Designing a nanobody against RsfS

A tryptophan on a beta strand marks this site on the bacterial ribosomal silencing factor RsfS, with more aromatic side chains on nearby helices and loops.

Target sequence: MKEAKVRTGSAEADNAAISMECARSLDEKKAEGIVLLDLRRVNSYFDYFLIATGNSRVHCRSLARELQRVMIGKGVRSHNRPDYDSGWIVIDFGGLIVHIFTSETRDYYQLEKLWGDGDRLSY

Starting nanobody: QVQLVESGGGLVQPGGSLRLSCAASGFTFRYAAMSWVRQAPGEGFEWVSSILPGGVTFDGDSAKGRFTTSRDDAKNTLYLQMSNLQPEDTGVYYCATGGKFTLDGDYDSWGQGTQVTVSS

This is the structural model for those sequences.
């Protein structure tokens, strides 16, 4: 049986803390426009979005690989194989979906505006 | 200019399967979110599924457990594999891009649609 996304109660508190740590790691690596959204109140398919901008595709790739390293250290594997050369890198960590953009691509999709009903979290 | 062309629709019996394709051009497909949306006769649009760059998929309630969305970025093609089709799945199936990629169906670009008819 497959659902759009299976959500478990035991993962919720861990996902928030992990998401905040990911946001801080991006900040330390000089990502711009970091937004962490808690979507659980307004959406049944997603828990958390972490959205950030790199200043180049190389920087975006570096940010994405850093989060993979951080999450490997926490025993969390991505569910997809990201396109690290994309102007929109997406990493699905289950309870957290990471979106790393170049500024041009972020301006085009305006993802946080479309999902602006979610709760912004501090990190 | 963005162009989306669906194909693969047709008439099937209940319980049958179909694979829909959407050929895309005029934009950088591998960087785009893509969606499937359907419209039953006399009804509004229903979001079926979406797929993000890197193959991350989200399924609407009607698609769960029966439909699989995939993409081939080398061929600029979006796919919808439908199985165990029922009469309620009858409708025109569209691929779409350039907007919010869930529920509301408000996308900038749409294909012409492909008809899926499920009847005995």
């Amino acid at each position: 049986m497959k659902e759009a996304k299976v959500r478990t109660g035991s993962a919720e508190a861990d996902n928030a803390a992990i998401s905040m740590e990911c946001a801080r790691s991006l900040d330390e690596k000089k990502a711009e426009g970091i937004v962490l959204l808690d979507l659980r109140r307004v959406n049944s398919y997603f828990d958390y979005f972490l959205i950030a901008t790199g200043n180049s595709r190389v920087h975006c790739r570096s940010l994405a690989r850093e989060l993979q390293r951080v999450m490997i250290g926490k025993g969390v594997r991505s569910h997809n194989r990201p396109d690290y050369d994309s102007g929109w890198i997406v990493i699905d960590f289950g309870g957290l979906i990471v979106h790393i953009f170049t500024s041009e691509t972020r301006d085009y999709y305006q993802l946080e505006k479309l999902w602006g009903d979610g709760d912004r979290l501090s990190y | 200019q963005v162009q989306l062309v669906e194909s693969g629709g047709g008439l099937v019996q209940p319980g049958g399967s179909l694979r829909l394709s959407c050929a895309a051009s005029g934009f950088t497909f591998r960087y785009a979110a893509m969606s499937w949306v359907r419209q039953a006769p006399g009804e509004g649009f229903e979001w079926v599924s979406s797929i993000l760059p890197g193959g991350v998929t989200f399924d609407g309630d009607s698609a769960k457990g029966r439909f699989t969305t995939s993409r081939d970025d080398a061929k600029n093609t979006l796919y919808l594999q439908m199985s165990n089709l029922q009469p309620e799945d009858t409708g025109v199936y569209y691929c779409a891009t350039g907007g919010k990629f869930t529920l509301d169906g408000d996308y900038d670009s749409w294909g012409q649609g492909t008809q899926v008819t499920v009847s005995s």

All structures and binding effects here are predicted by computation, not measured in a laboratory. Numbering runs sequentially along each chain, not by an antibody scheme.

That tryptophan, the target's Trp88, initially meets binder Ala33 and Pro53, in the binding loops CDR1 and CDR2. Each variant is made from, and compared with, the best design so far.

Q: How is predicted binding affected by P53I with F58I?

A: Very negatively. In the starting CDR2, Pro53 rests on target Trp88 and Val90, and Phe58 on target Phe46. The variant cannot be placed reliably. Losing a rigid proline, an aromatic ring or both may be responsible.

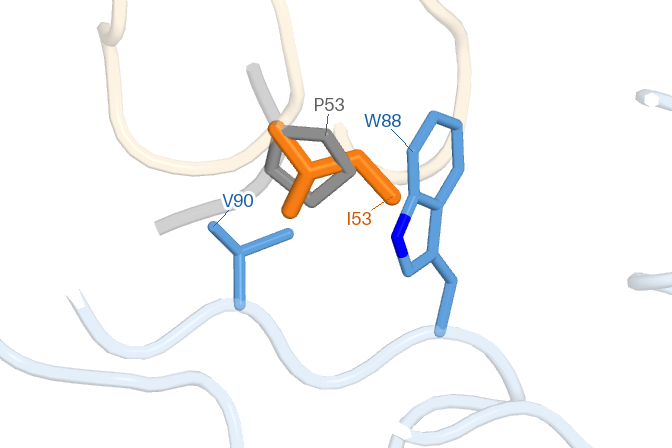
P53I beside target Trp88 and Val90, with the old side chain gray, the new one orange and target residues blue. In every panel, a dashed line is a polar contact in that particular model; a bond that most other predictions lack is treated as absent in the text.

Q: Does A32H weaken or strengthen the modelled grip?

A: It weakens it. In CDR1, Ala32 only grazes target Tyr109, whereas histidine hydrogen-bonds to it. CDR3 gains hydrogen bonds to target Tyr108 and Tyr109, but binder Tyr31 loses its bond to target Arg57, which may outweigh the gains.

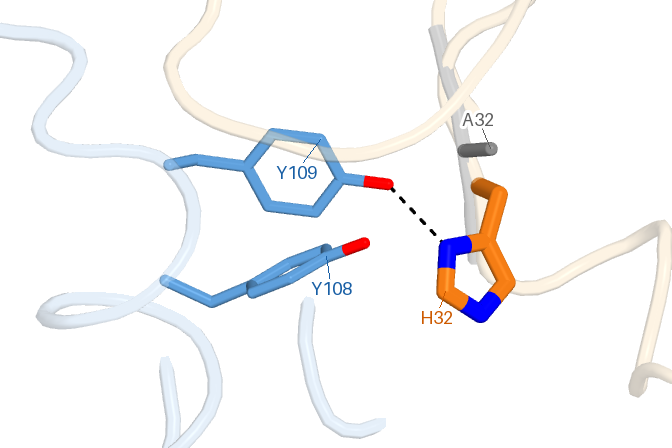
A32H beside target Tyr108 and Tyr109.

Q: Is the variant with R30K and F58P predicted to retain, exceed or fall short of the binding of the best design so far?

A: It falls short. Lysine keeps CDR1's salt bridge to target Asp83, while Pro58 still meets target Phe46 and adds Trp115. These contacts do not explain the decline.

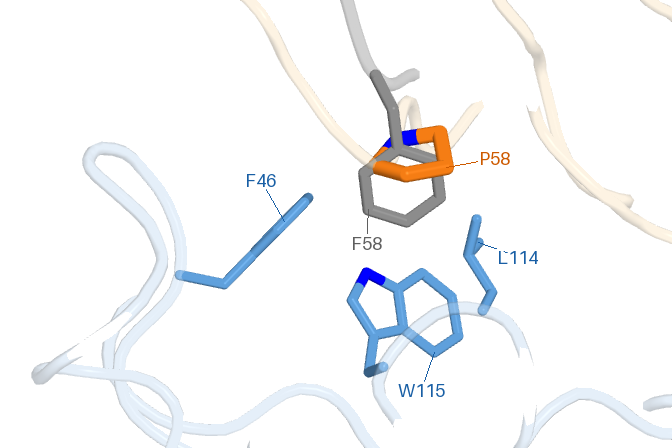
F58P with target Phe46, Leu114 and Trp115, the old binder laid onto the new pose.

Q: Does V56H with F58I improve computed binding, or is it a liability?

A: It is a serious liability. Binder Val56 fits against target Asn80, Val90 and Asp92, and with both CDR2 changes no dependable pose emerges. Histidine may be too bulky, or isoleucine a poor substitute for the ring facing target Phe46.

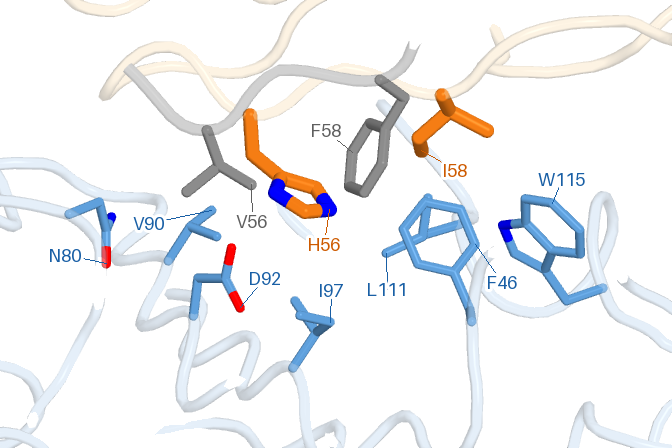
V56H and F58I among target residues including Phe46, Asn80, Val90 and Asp92.

Q: Do Y31N and A32H together push predicted affinity up or down?

A: Up, and both CDR1 changes are carried forward. Tyr31 contacts target Arg57, Ser86 and Tyr109; the smaller asparagine instead hydrogen-bonds to Ser86 and the backbone of Gly87. Binder His32 lies against target Tyr108 and Tyr109, hydrogen-bonding to the latter. New hydrogen bonds also join the binder's Arg30 backbone to target Ser86, and binder Asp108 to target Tyr108.

Since A32H alone does worse, Y31N makes the difference in this pairing, perhaps because a short polar side chain lets CDR1 settle against the target's loop.

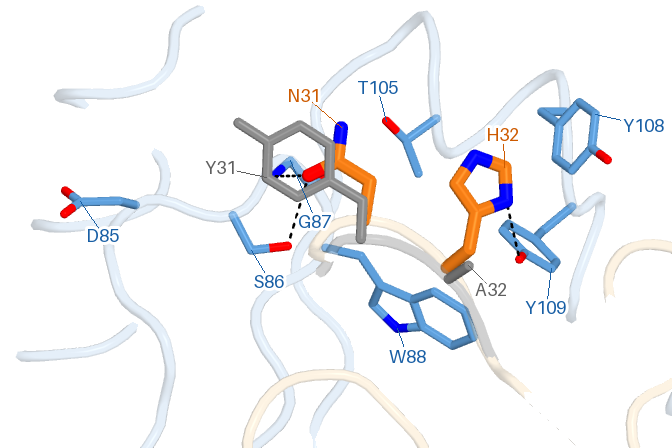
Y31N and A32H with target residues including Ser86, Gly87, Tyr108 and Tyr109.

Q: How would binding shift if the binder took on F58M?

A: It is predicted to weaken sharply. Methionine keeps CDR2's contact with target Phe46 and adds Tyr45, but a flexible chain may fit this aromatic surface less well than a flat ring.

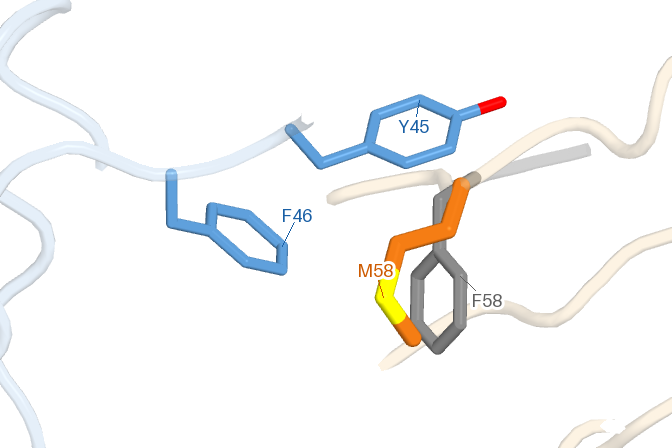
F58M beside target Tyr45 and Phe46.

Q: How is computed binding affected by K100W?

A: Positively, and the change is kept. In CDR3, Lys100 leans on target Leu114 alone, whereas tryptophan reaches Phe46, Phe49, Leu111, Leu114 and Trp115. Its broad ring probably covers this hydrophobic patch better than a charged chain can. Nearby, binder Phe101 trades target Leu111 for Phe46, and binder Phe58 gains target Ile97.

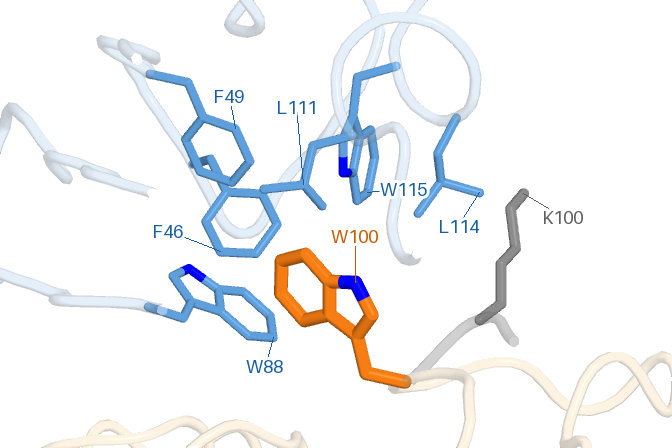
K100W with target Phe46, Phe49, Trp88, Leu111, Leu114 and Trp115, the old binder laid onto the new pose.

Q: Does H32L with D108M weaken or strengthen the predicted grip?

A: It weakens it greatly. Leucine in CDR1 still touches target Tyr108 and Tyr109 but cannot make histidine's hydrogen bond. In CDR3, methionine gives up aspartate's bond to target Tyr108 and finds no lasting partner. This suggests that the tyrosines favor polar neighbors, though contacts with target Ser86 and Leu114 are lost too.

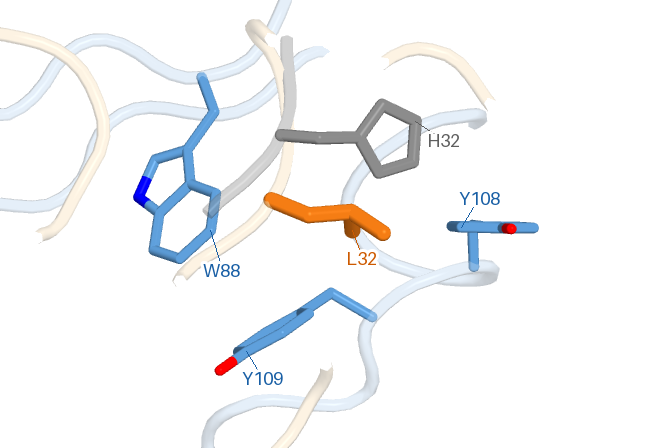
H32L beside target Trp88, Tyr108 and Tyr109.

Q: Does the variant with G55S and D59R retain, exceed or fall short of the modelled binding of the best design so far?

A: It exceeds it, and both CDR2 changes stay. Asp59 only brushes target Tyr45. Arginine lies along target Met1 and Glu3, forms a salt bridge with Glu3, and uses its backbone to hydrogen-bond to Tyr45 and the Lys2 backbone. Binder Thr57, Phe58 and Lys64 also engage this N-terminal stretch. Position 55 makes no stable contact before or after, so arginine is the likelier contributor, although neither change is tested alone.

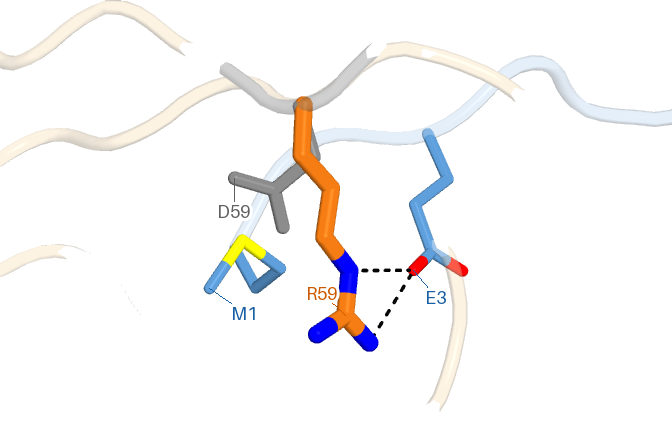
D59R beside target Met1 and Glu3.

Q: Does N31Y with W100K improve predicted binding, or is it a liability?

A: It is a major liability. In CDR1, tyrosine touches target Ser86 without asparagine's hydrogen bonds. In CDR3, lysine leaves the hydrophobic patch and scarcely reaches target Tyr109 and Gln110. The whole binder shifts, losing backbone bonds to target Ser86 and Lys2, so the replaced residues may help hold the pose.

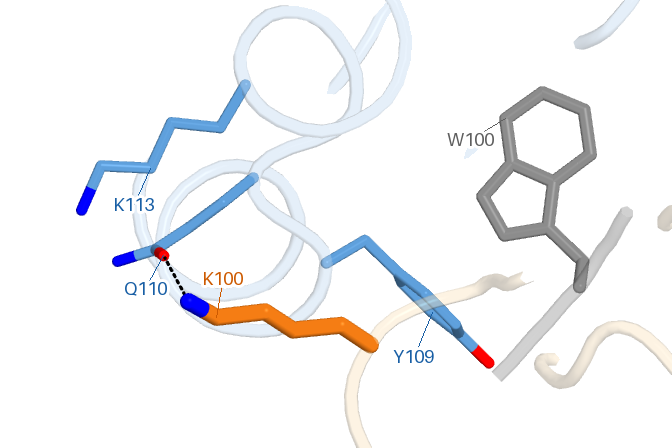
W100K with target Tyr109, Gln110 and Lys113, the old binder laid onto the new pose.

Q: Do G98D and F101W push computed affinity up or down?

A: Far down. In CDR3, Gly98 hardly meets target Tyr108 and Tyr109, while aspartate hydrogen-bonds to both. Binder position 101 moves from target Tyr45 and Trp115 to Phe46 and Phe49. Meanwhile, binder Arg30 and Thr57 lose backbone bonds, and His32 its packing against target Tyr109. The larger side chains may gain their contacts at the other loops' expense.

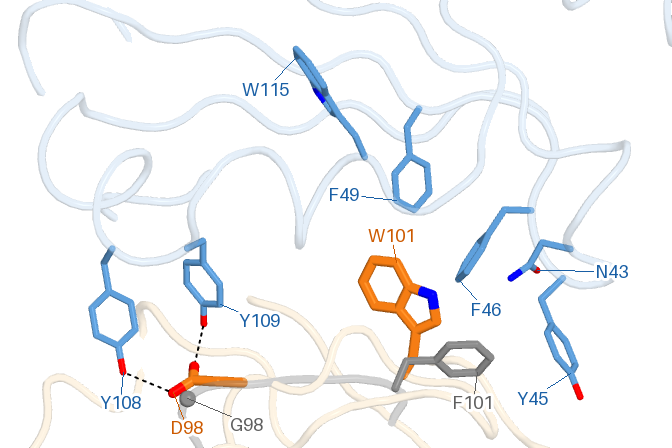
G98D and F101W among target residues including Phe46, Phe49, Tyr108 and Tyr109.

Q: How would binding shift with G54R and F58S?

A: It is expected to weaken greatly. In CDR2, the Gly54 backbone hydrogen-bonds to target Asn80, and Phe58 sits against target Lys2, Phe46 and Ile97. The variant has no trustworthy placement, so crowding by arginine and a gap left by serine are only possibilities.

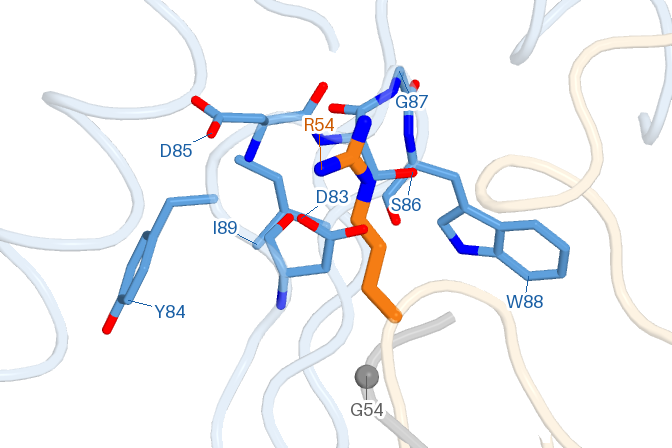
G54R near the target stretch from Asp83 to Ile89, the variant laid onto the earlier design's pose.

Q: How is modelled binding affected by N31Y with G54S?

A: Very negatively. In CDR1, tyrosine hydrogen-bonds to target Arg57 in place of Ser86 and Gly87. In CDR2, serine bonds to the target's Asp83 backbone, replacing glycine's link to Asn80. Binder Arg30 also loses its bond to target Ser86, and Thr57 and Phe58 lose contacts with target Lys2. The new bonds apparently cannot compensate.

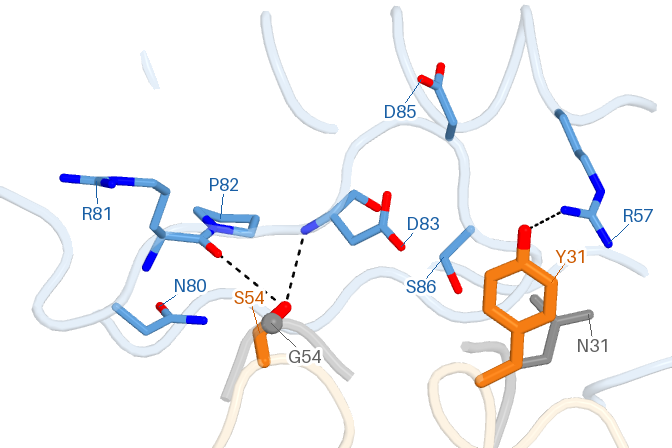
N31Y and G54S with target residues including Arg57, Asn80, Asp83 and Ser86.

Q: Does T57H weaken or strengthen the predicted grip?

A: Neither; it is essentially unchanged, and threonine stays. Both residues touch target Met1 and bond backbone to backbone with target Lys2, while binder Phe58 adds target Tyr45 in the variant. This CDR2 position probably works mainly through its backbone.

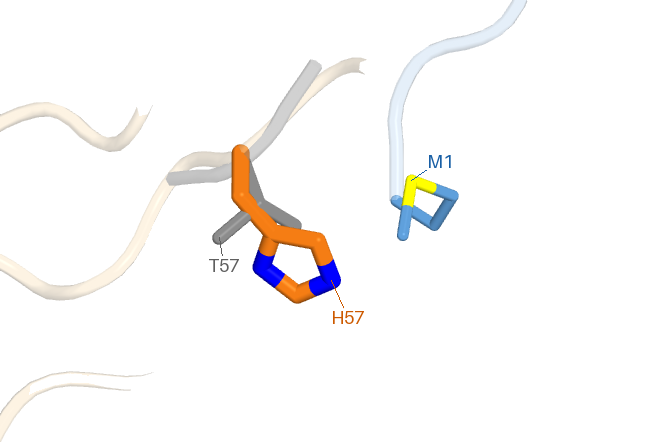
T57H beside target Met1.

Q: Is the variant with A33W and F101W predicted to retain, exceed or fall short of the binding of the best design so far?

A: It falls far short. In CDR1, Trp33 keeps alanine's contact with target Trp88 and adds Trp115, but lacks its backbone bond to Tyr109. In CDR3, Trp101 keeps target Trp115 and exchanges Tyr45 for Asn43. CDR1 also loses hydrogen bonds to target Ser86 and Gly87, suggesting that the added bulk disturbs its fit.

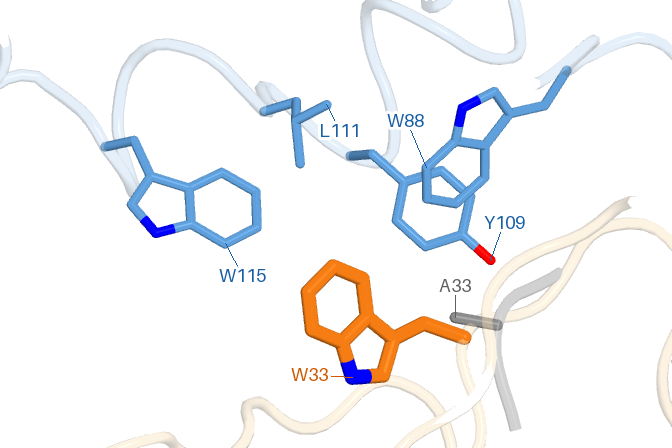
A33W beside target Trp88, Tyr109, Leu111 and Trp115.

The best design overall carries Y31N, A32H, G55S, D59R and K100W. It is predicted to bind far better than the start, with a confidently modelled interface.

Final sequence: QVQLVESGGGLVQPGGSLRLSCAASGFTFRNHAMSWVRQAPGEGFEWVSSILPGSVTFRGDSAKGRFTTSRDDAKNTLYLQMSNLQPEDTGVYYCATGGWFTLDGDYDSWGQGTQVTVSS

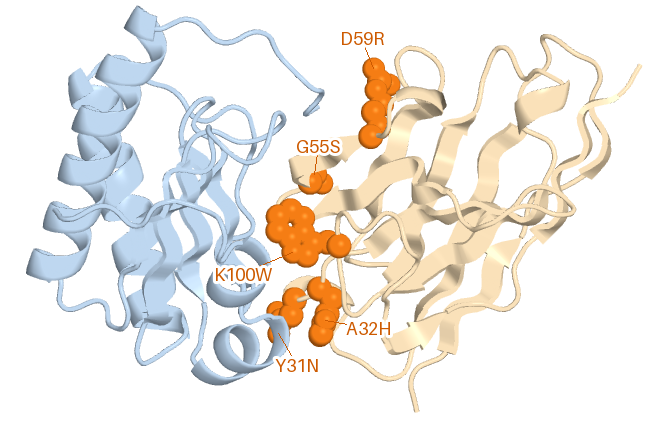
The whole final complex, target pale blue and binder pale orange, with side chains that differ from the start as orange spheres.

For this target, the predictions favor a large aromatic at binder position 100, covering the hydrophobic patch around target Phe46 and Trp115, and phenylalanine at 58. Every variant replacing Phe58 does worse, though only methionine is tested alone. Compact residues at binder positions 33, 52, 53 and 56 cover target Trp88 and Val90.

Around that core, they favor polar partners: binder Asn31 for target Ser86 and Gly87 and, in its company, His32 and Asp108 for the target's helical tyrosines. Positive side chains at binder positions 30 and 59 meet target Asp83 and Glu3.

They argue against removing those hydrogen bonds or adding bulk at binder positions 33, 54, 56, 98 and 101, although this evidence comes from paired changes. Above all, they discourage gaining a local contact at the cost of the backbone bonds that seat CDR1 and CDR2.